A shallow helical surface rich in alanine offers a binder little to hold: methyl groups and a few leucines to cover, with charged side chains scattered around them. That is the problem at this site on ComR, an HTH-type transcriptional repressor from Burkholderiales, and the binder is a nanobody. All structures and effects here come from comparing computed models, and none is measured.

Target sequence: MARPRNFDEATVTSQAAAVFGRLGYNAASIDDLVKATGLLRGSLYKAFGSKQHLFERVLAQALQPGWPARQEAVDLLIIALKELAPADAAITALCRAAVLETGAATARLLGERLLHPLDPPPKETPPCLSSN

Starting nanobody, numbered sequentially rather than by an antibody scheme: QVQLVESGGGLVQAGGSLRLSCAASGFTSPPLAVYWYRQAPGKEREWVAAIVLFSDITRYADSVKGRFTISRDNAKNTVYLQMNSLKPEDTAVYYCNVLAAITSSEAEDYWGQGTQVTVSA

Computed backbone of the complex, before any changes:
């Protein structure tokens, strides 16, 4: 091993976060993670043990203080709650700590993020424009 | 047998400090997280602090931030809640709640009996 793992691990974790955020946990393949991180498959497994353990590290890093203001962290929490928490005790522990922090605001925070793609377009509408 | 024992409660004057302990025994695997809750007479139980043991994440309710600190001693299987600058509003029974895995896919919550903290003006 050439470099300190902590430096490389944080970068890899951030790259994996983007993959999981875009695809979700179940749909993200090891090949997707290999492409995004630039690690060989064997190196990824040696560093993290499994896709599930990698996601645990991704989620723990994403849920650092201030996470409710970070869209990627909110997306990863939603993914964790939907795809993993009922069956993963470690993910349940992380999710519970984050939800306790947001308290009564949690339902609104998560709901607003989930509904965001349904927001109406700006009041200025294209139909008022002539086709050119 | 799984057991949780809270201790360290008592009577203290406002501005004082106490350290609560949550000692865990009988678990087949190390606990995943510890949560402190409190309940004042006539009020709902409220969350106070949390520690996720495998990631070192700590979290605090707004009402206690800067005054309370959660920590652990793995050798003793014990989690502590250091409570500084105590106020009469902190008067409550304090409970520890431990989340532990019982299988690779199941977890259970365990609760202690509670320890009384009373803060006099």
């Amino acid at each position: 091993m050439a470099r300190p793992r902590n430096f490389d691990e944080a970068t890899v974790t951030s790259q994996a976060a983007a993959v999981f955020g875009r695809l979700g946990y179940n749909a993200a393949s090891i090949d997707d993670l290999v492409k995004a991180t630039g690690l060989l498959r064997g190196s990824l497994y040696k560093a993290f043990g499994s896709k599930q353990h990698l996601f645990e590290r991704v989620l723990a890093q994403a849920l650092q203080p201030g996470w409710p203001a970070r869209q990627e962290a909110v997306d990863l929490l939603i993914i964790a709650l939907k795809e993993l928490a009922p069956a993963d005790a470690a993910i349940t522990a992380l999710c519970r700590a984050a939800v306790l922090e947001t308290g009564a605001a949690t339902a609104r925070l998560l709901g607003e993020r989930l509904l965001h793609p349904l927001d109406p377009p700006p009041k200025e509408t294209p139909p008022c424009l002539s086709s050119n | 047998q799984v057991q949780l024992v809270e201790s360290g409660g008592g009577l203290v004057q406002a501005g004082g400090s106490l350290r609560l302990s949550c000692a865990a025994s009988g678990f087949t695997s190390p606990p995943l997280a510890v949560y402190w809750y409190r309940q004042a007479p006539g009020k709902e139980r409220e969350w106070v602090a949390a520690i996720v043991l495998f990631s070192d994440i700590t979290r605090y309710a707004d009402s206690v931030k800067g005054r309370f600190t959660i920590s652990r001693d793995n050798a003793k299987n014990t989690v502590y809640l250091q409570m500084n600058s105590l106020k009469p509003e902190d008067t409550a029974v304090y409970y520890c709640n431990v989340l532990a895995a019982i299988t690779s896919s199941e977890a259970e919550d365990y609760w202690g009996q509670g320890t009384q903290v009373t803060v006099s003006a």

At the start, the binder's CDR1 and CDR2 lie against a target helix that includes Ala93, Leu94, Arg96 and Leu100, while CDR3 reaches the adjoining loop at Ala87. Each trial modifies the current lead, and only improvements are kept.

The first trial, p.Val52Ile/p.Phe54Pro, lowers predicted affinity. These CDR2 residues had covered the target's Ala90, Ala93 and Leu94, and the variant cannot be placed reliably. Proline removes an aromatic ring and restricts the backbone while isoleucine adds bulk, so either could be responsible.

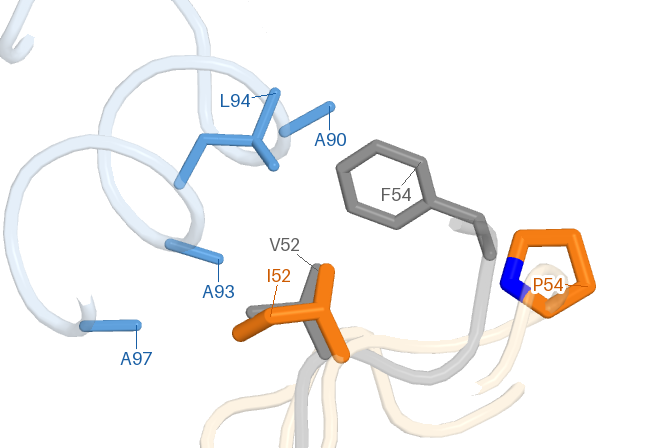
The p.Val52Ile/p.Phe54Pro site, with old side chains gray, new ones orange, and target Ala90, Ala93, Leu94 and Ala97 blue. Throughout, dashed lines are the polar contacts of just the one model drawn; the text goes by what most predictions agree on, which may be fewer bonds.

With p.Val52Ile/p.Asp109Glu, the binder is expected to grip more loosely than the current lead. Each mutation adds one carbon, the first against target Ala93 and Leu94, the second in CDR3's salt bridge to target Arg96. Spacing may matter, but the model is too uncertain to show new contacts.

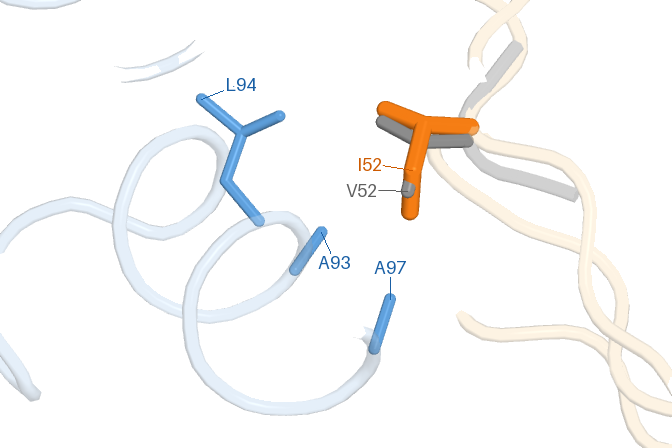
The p.Val52Ile mutation beside target Ala93, Leu94 and Ala97.

For p.Ala33Pro/p.Tyr35His in CDR1, predicted affinity is sharply down. Ala33 only grazed target Ala93, whereas Tyr35 hydrogen-bonded to that residue's backbone and leaned on Arg96 and Leu100. No dependable pose emerges; a smaller, more polar ring or a stiffened loop could be the cause.

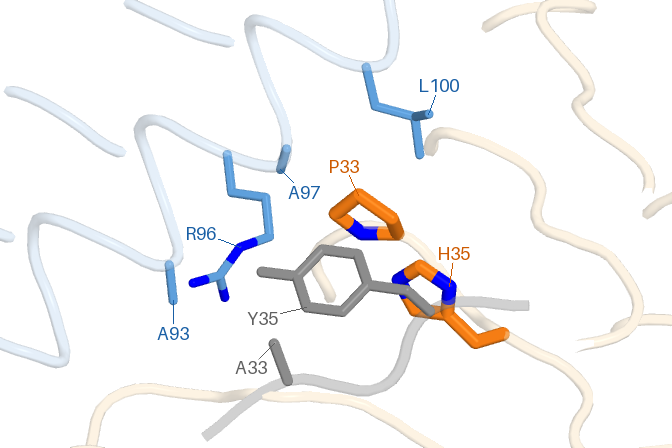
The p.Ala33Pro/p.Tyr35His pair with target Ala93, Arg96, Ala97 and Leu100.

What p.Arg59Met/p.Ser104Pro does is raise predicted affinity greatly, making it the current lead. In CDR2, Arg59 had a hydrogen bond to the target's Leu63 backbone and a salt bridge to Glu101. Methionine gives up both and lies against Ala97, Ala98 and Glu101, while the binder's Tyr35 also gains Ala97. Pro104 in CDR3 brushes target Ala87 through Ala89. A nonpolar chain plausibly suits the alanines, and proline may steady the loop, but their shares cannot be separated.

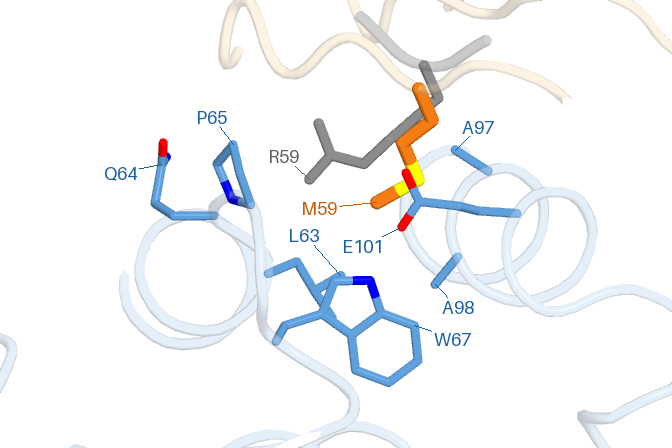
The p.Arg59Met mutation among target Leu63, Pro65, Ala97, Ala98 and Glu101.

Once p.Val52Ala/p.Ser105Ile is made, the modelled grip is far looser. Alanine trims the side chain covering target Ala93 and Leu94, and isoleucine puts bulk where CDR3 meets Ala87. A gap and a clash are both conceivable, though there is no trustworthy pose to check.

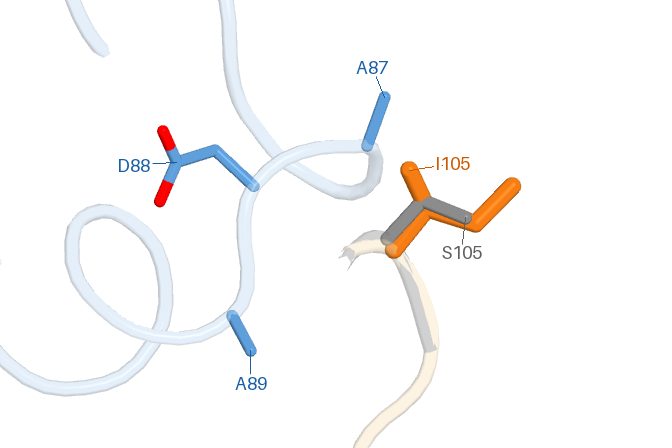
The p.Ser105Ile mutation near target Ala87, Asp88 and Ala89.

The prediction for p.Ile57Trp/p.Pro104Met is a large fall in affinity. In CDR2, Ile57 touched target Ala60 and Leu63; tryptophan keeps Leu63 and trades Ala60 for Leu94, Ala97 and Ala98, while the binder's Val52 loses Ala93. Met104 skims the same loop as proline did. The indole may displace its neighbours, or CDR3 may lose useful rigidity.

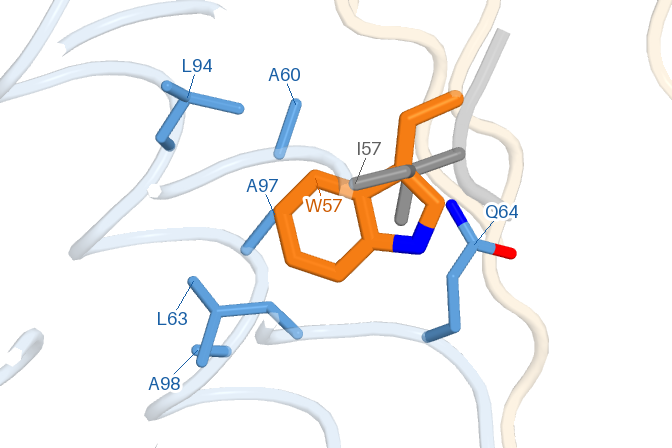
The p.Ile57Trp mutation with target Ala60, Leu63, Leu94, Ala97 and Ala98.

Introducing p.Tyr35Phe/p.Ser105Ala raises predicted affinity and gives a new lead. Phe35 loses the hydrogen bond to target Ala93 but keeps Arg96, Ala97 and Leu100, and Ala105 still meets Ala87. Elsewhere the binder's Lys65 gains a salt bridge to target Glu101, and its Val52 loses Ala93. Both mutations remove a hydroxyl, which may make these surfaces cheaper to bury.

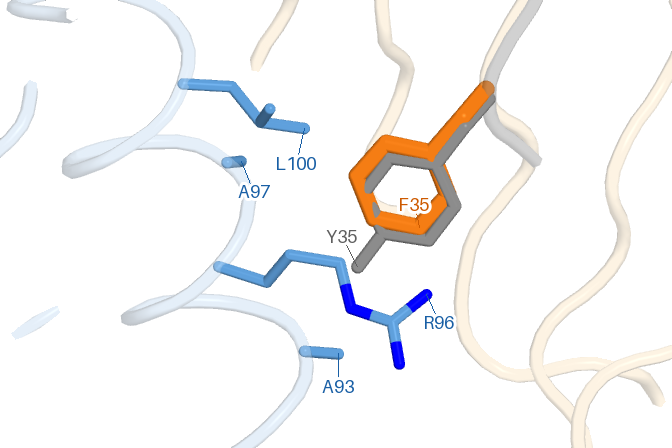
The p.Tyr35Phe mutation against target Ala93, Arg96, Ala97 and Leu100.

With p.Ala105Thr alone, the binder should hold more loosely, according to the model. Both side chains touch target Ala87, so the contacts do not explain the loss. Threonine's branch or hydroxyl may be awkward this close to the target loop.

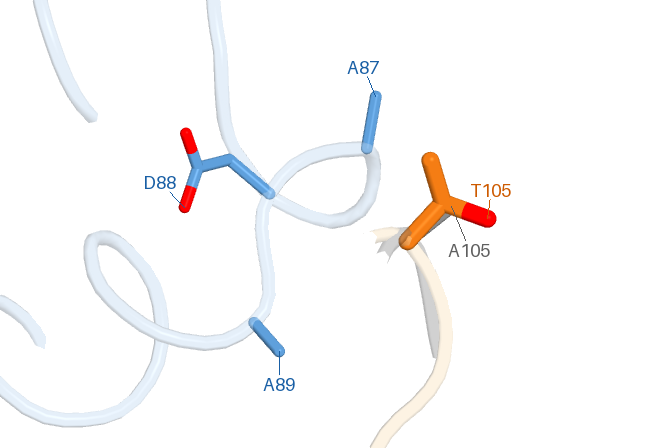
The p.Ala105Thr mutation beside target Ala87, Asp88 and Ala89.

For p.Phe35Glu/p.Pro104Tyr, computed affinity is far down, and the binder finds no convincing placement. In the current lead, Phe35 covers target Arg96, Ala97 and Leu100, and Pro104 now makes a backbone-to-backbone hydrogen bond with Ala89. Glutamate would put charge on a largely nonpolar patch, and tyrosine could reshape CDR3.

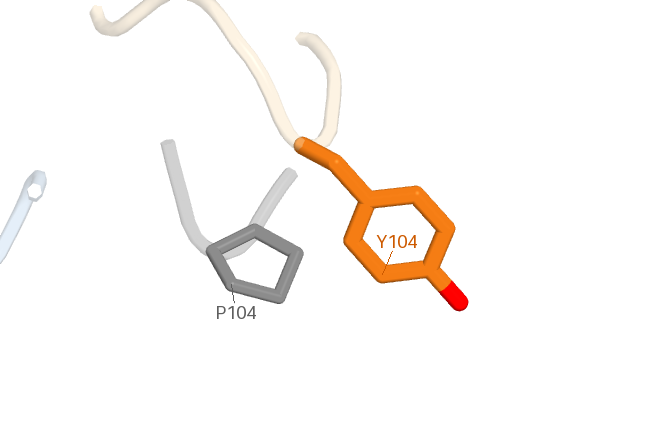
The p.Pro104Tyr mutation laid onto the earlier design's pose, with no target residue close enough to draw.

The effect of p.Leu99Tyr is to leave predicted affinity about unchanged, so leucine stays. This CDR3 position keeps target Ala93 and Arg96, and the ring adds Thr92. There seems to be room for a larger residue, but little reward.

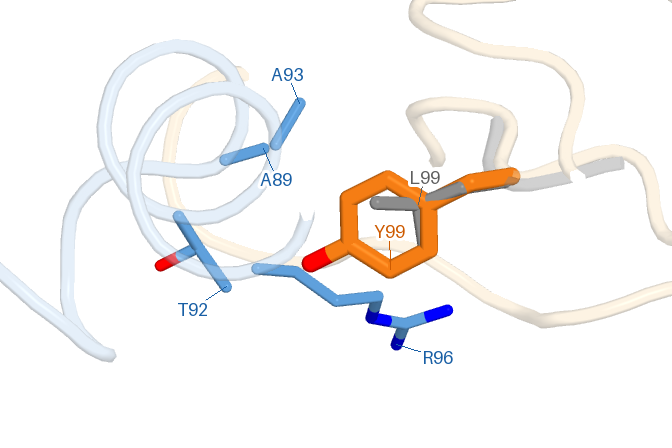
The p.Leu99Tyr mutation with target Ala89, Thr92, Ala93 and Arg96.

Once p.Phe54Trp/p.Leu99Pro is in place, the expected grip is much weaker. The original residues rested on target Ala90 and Leu94, and on Ala93 and Arg96, respectively; their replacements yield no reliable complex. Tryptophan may crowd the helix, or proline may distort the base of CDR3.

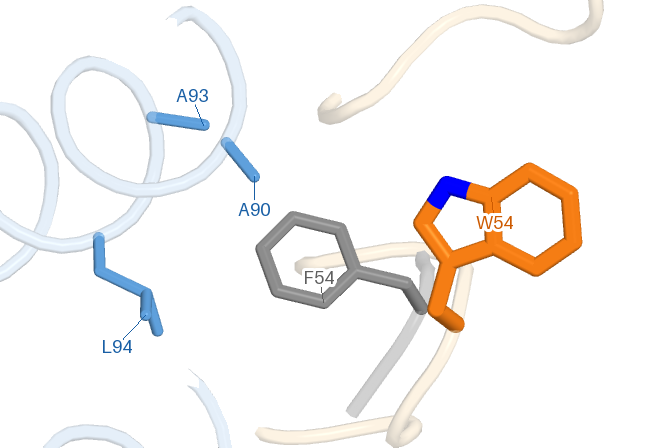
The p.Phe54Trp mutation laid onto the earlier design's pose, near target Ala90, Ala93 and Leu94.

For p.Phe54Arg, predicted affinity is up, and this becomes the current lead. In place of phenylalanine's contacts with target Ala90 and Leu94, arginine reaches another helix, hydrogen-bonding to His53 and forming a salt bridge with Glu56. The gain belongs to this one mutation, probably because a long, positive side chain can reach those polar partners.

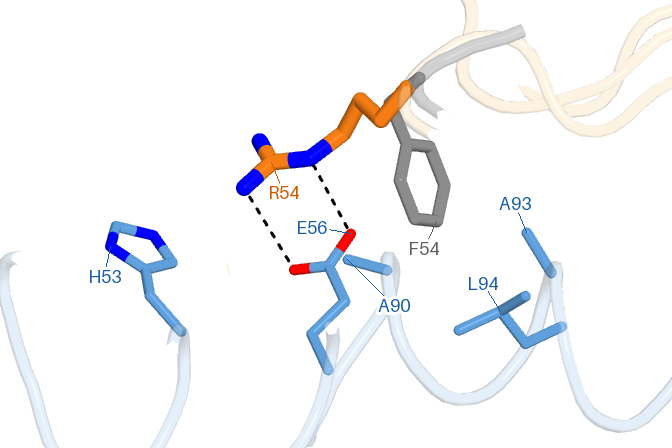
The p.Phe54Arg mutation with target His53, Glu56, Ala90 and Leu94.

Making p.Phe35Ile/p.Val52Ile lowers predicted affinity. Ile35 retains only target Leu100, giving up Arg96 and Ala97, and position 52 shifts from Ala93 and Leu94 to Leu94 and Ala97. The binder's Leu32 and Arg54 pick up Ala93 and Ala90, respectively, but its Trp47 and Met59 both lose Glu101. This suggests a shifted fit, with isoleucine covering less helix than the flat ring.

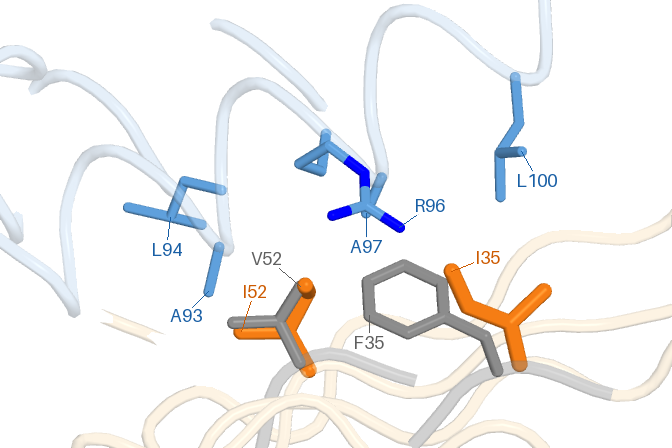
The p.Phe35Ile/p.Val52Ile pair against target Ala93, Leu94, Arg96, Ala97 and Leu100.

With p.Pro104Tyr/p.Ala107Arg, the binder is predicted to grip far more loosely. Pro104 supplied the backbone bond to target Ala89, which Ala107 only just reached. Two large side chains may disrupt this stretch of CDR3, although the pose is too doubtful to say how.

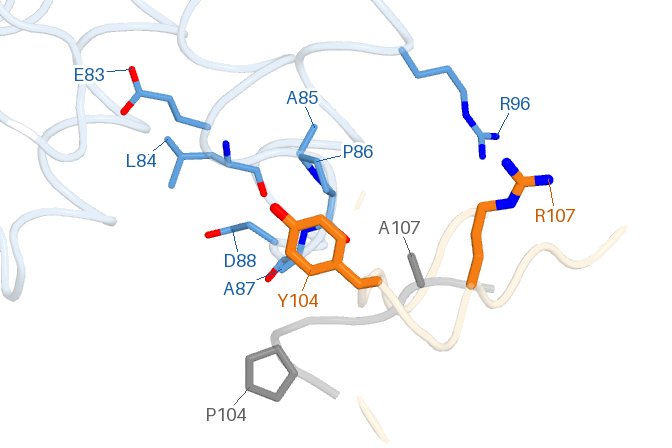
The p.Pro104Tyr/p.Ala107Arg pair laid onto the earlier design's pose, near target Glu83 through Asp88 and Arg96.

For p.Met59Arg/p.Ala105Ser, which restores two starting residues, predicted affinity is down. Arg59 keeps target Ala97, Ala98 and Glu101 and recovers both the Leu63 hydrogen bond and the Glu101 salt bridge. Ser105, however, scarcely reaches Ala87, and the binder's Pro104 loses its bond to Ala89. The regained polar contacts apparently fail to repay the cost of desolvation or of a looser CDR3.

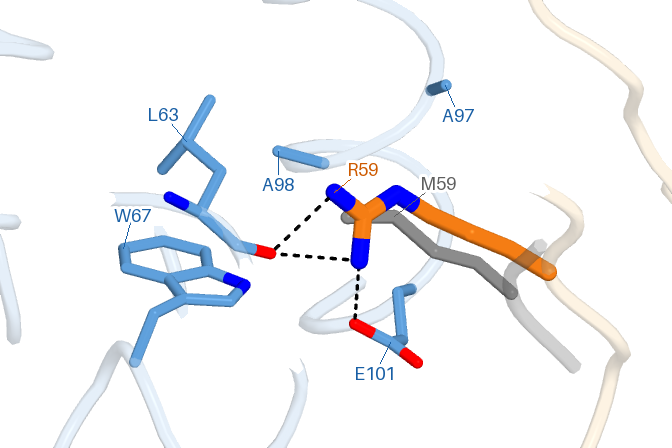
The p.Met59Arg mutation among target Leu63, Trp67, Ala97, Ala98 and Glu101.

Introducing p.Phe35Asp/p.Leu99Ile cuts predicted affinity steeply and leaves no credible pose. Both original residues lay against target Arg96, with Phe35 also covering Ala97 and Leu100 and Leu99 covering Ala93. Aspartate probably cannot replace that nonpolar surface despite the nearby arginine, though isoleucine's branching may contribute.

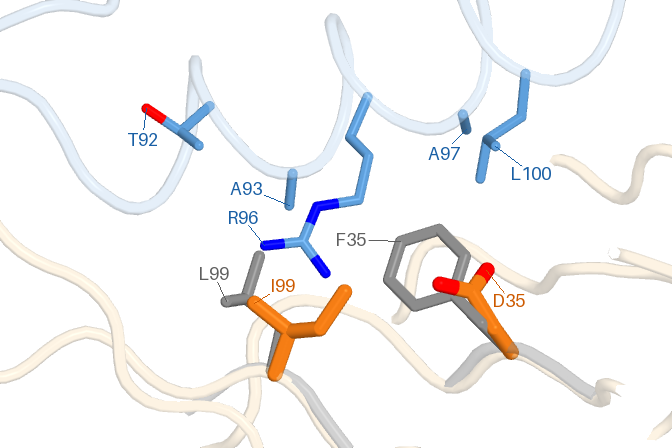
The p.Phe35Asp/p.Leu99Ile pair laid onto the earlier design's pose, beside target Thr92, Ala93, Arg96, Ala97 and Leu100.

The best design overall carries p.Tyr35Phe/p.Phe54Arg/p.Arg59Met/p.Ser104Pro/p.Ser105Ala. Its interface is modelled with confidence, and it is predicted to bind far better than the start.

Final sequence: QVQLVESGGGLVQAGGSLRLSCAASGFTSPPLAVFWYRQAPGKEREWVAAIVLRSDITMYADSVKGRFTISRDNAKNTVYLQMNSLKPEDTAVYYCNVLAAITPAEAEDYWGQGTQVTVSA

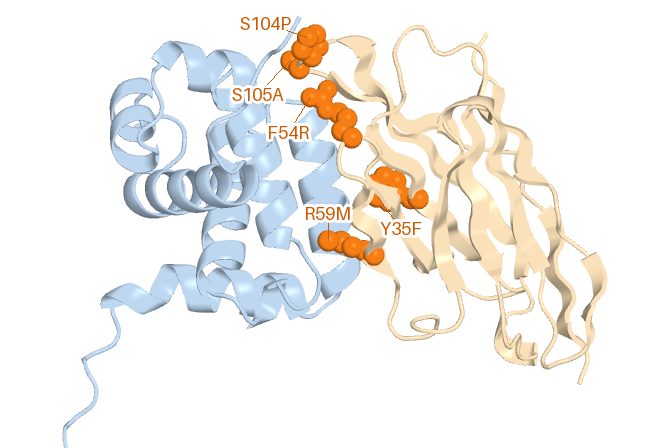
The final complex, with the target pale blue, the binder pale orange, and side chains that differ from the start as orange spheres.

Against this target, the predictions favor nonpolar cover along the main helix, with charged partners at its margins. On the binder, that means Phe35 over target Arg96, Ala97 and Leu100, Val52 over Ala93 and Leu94, and Met59 over Ala97 and Ala98. The binder's Leu32, framework Trp47, Ile57 and Leu99 complete the packing, with tyrosine tolerated at 99. Binder Arg54 pairs with target His53 and Glu56, and binder Asp109 with Arg96. At the target loop, the models prefer Pro104, bonded through its backbone to Ala89, and a small Ala105 against Ala87.

They disfavor threonine at binder position 105 and, less certainly because these mutations came in pairs, acidic or smaller residues at 35, resizing Val52, tryptophan at 57, bulk at 104, and proline at 33, 54 or 99.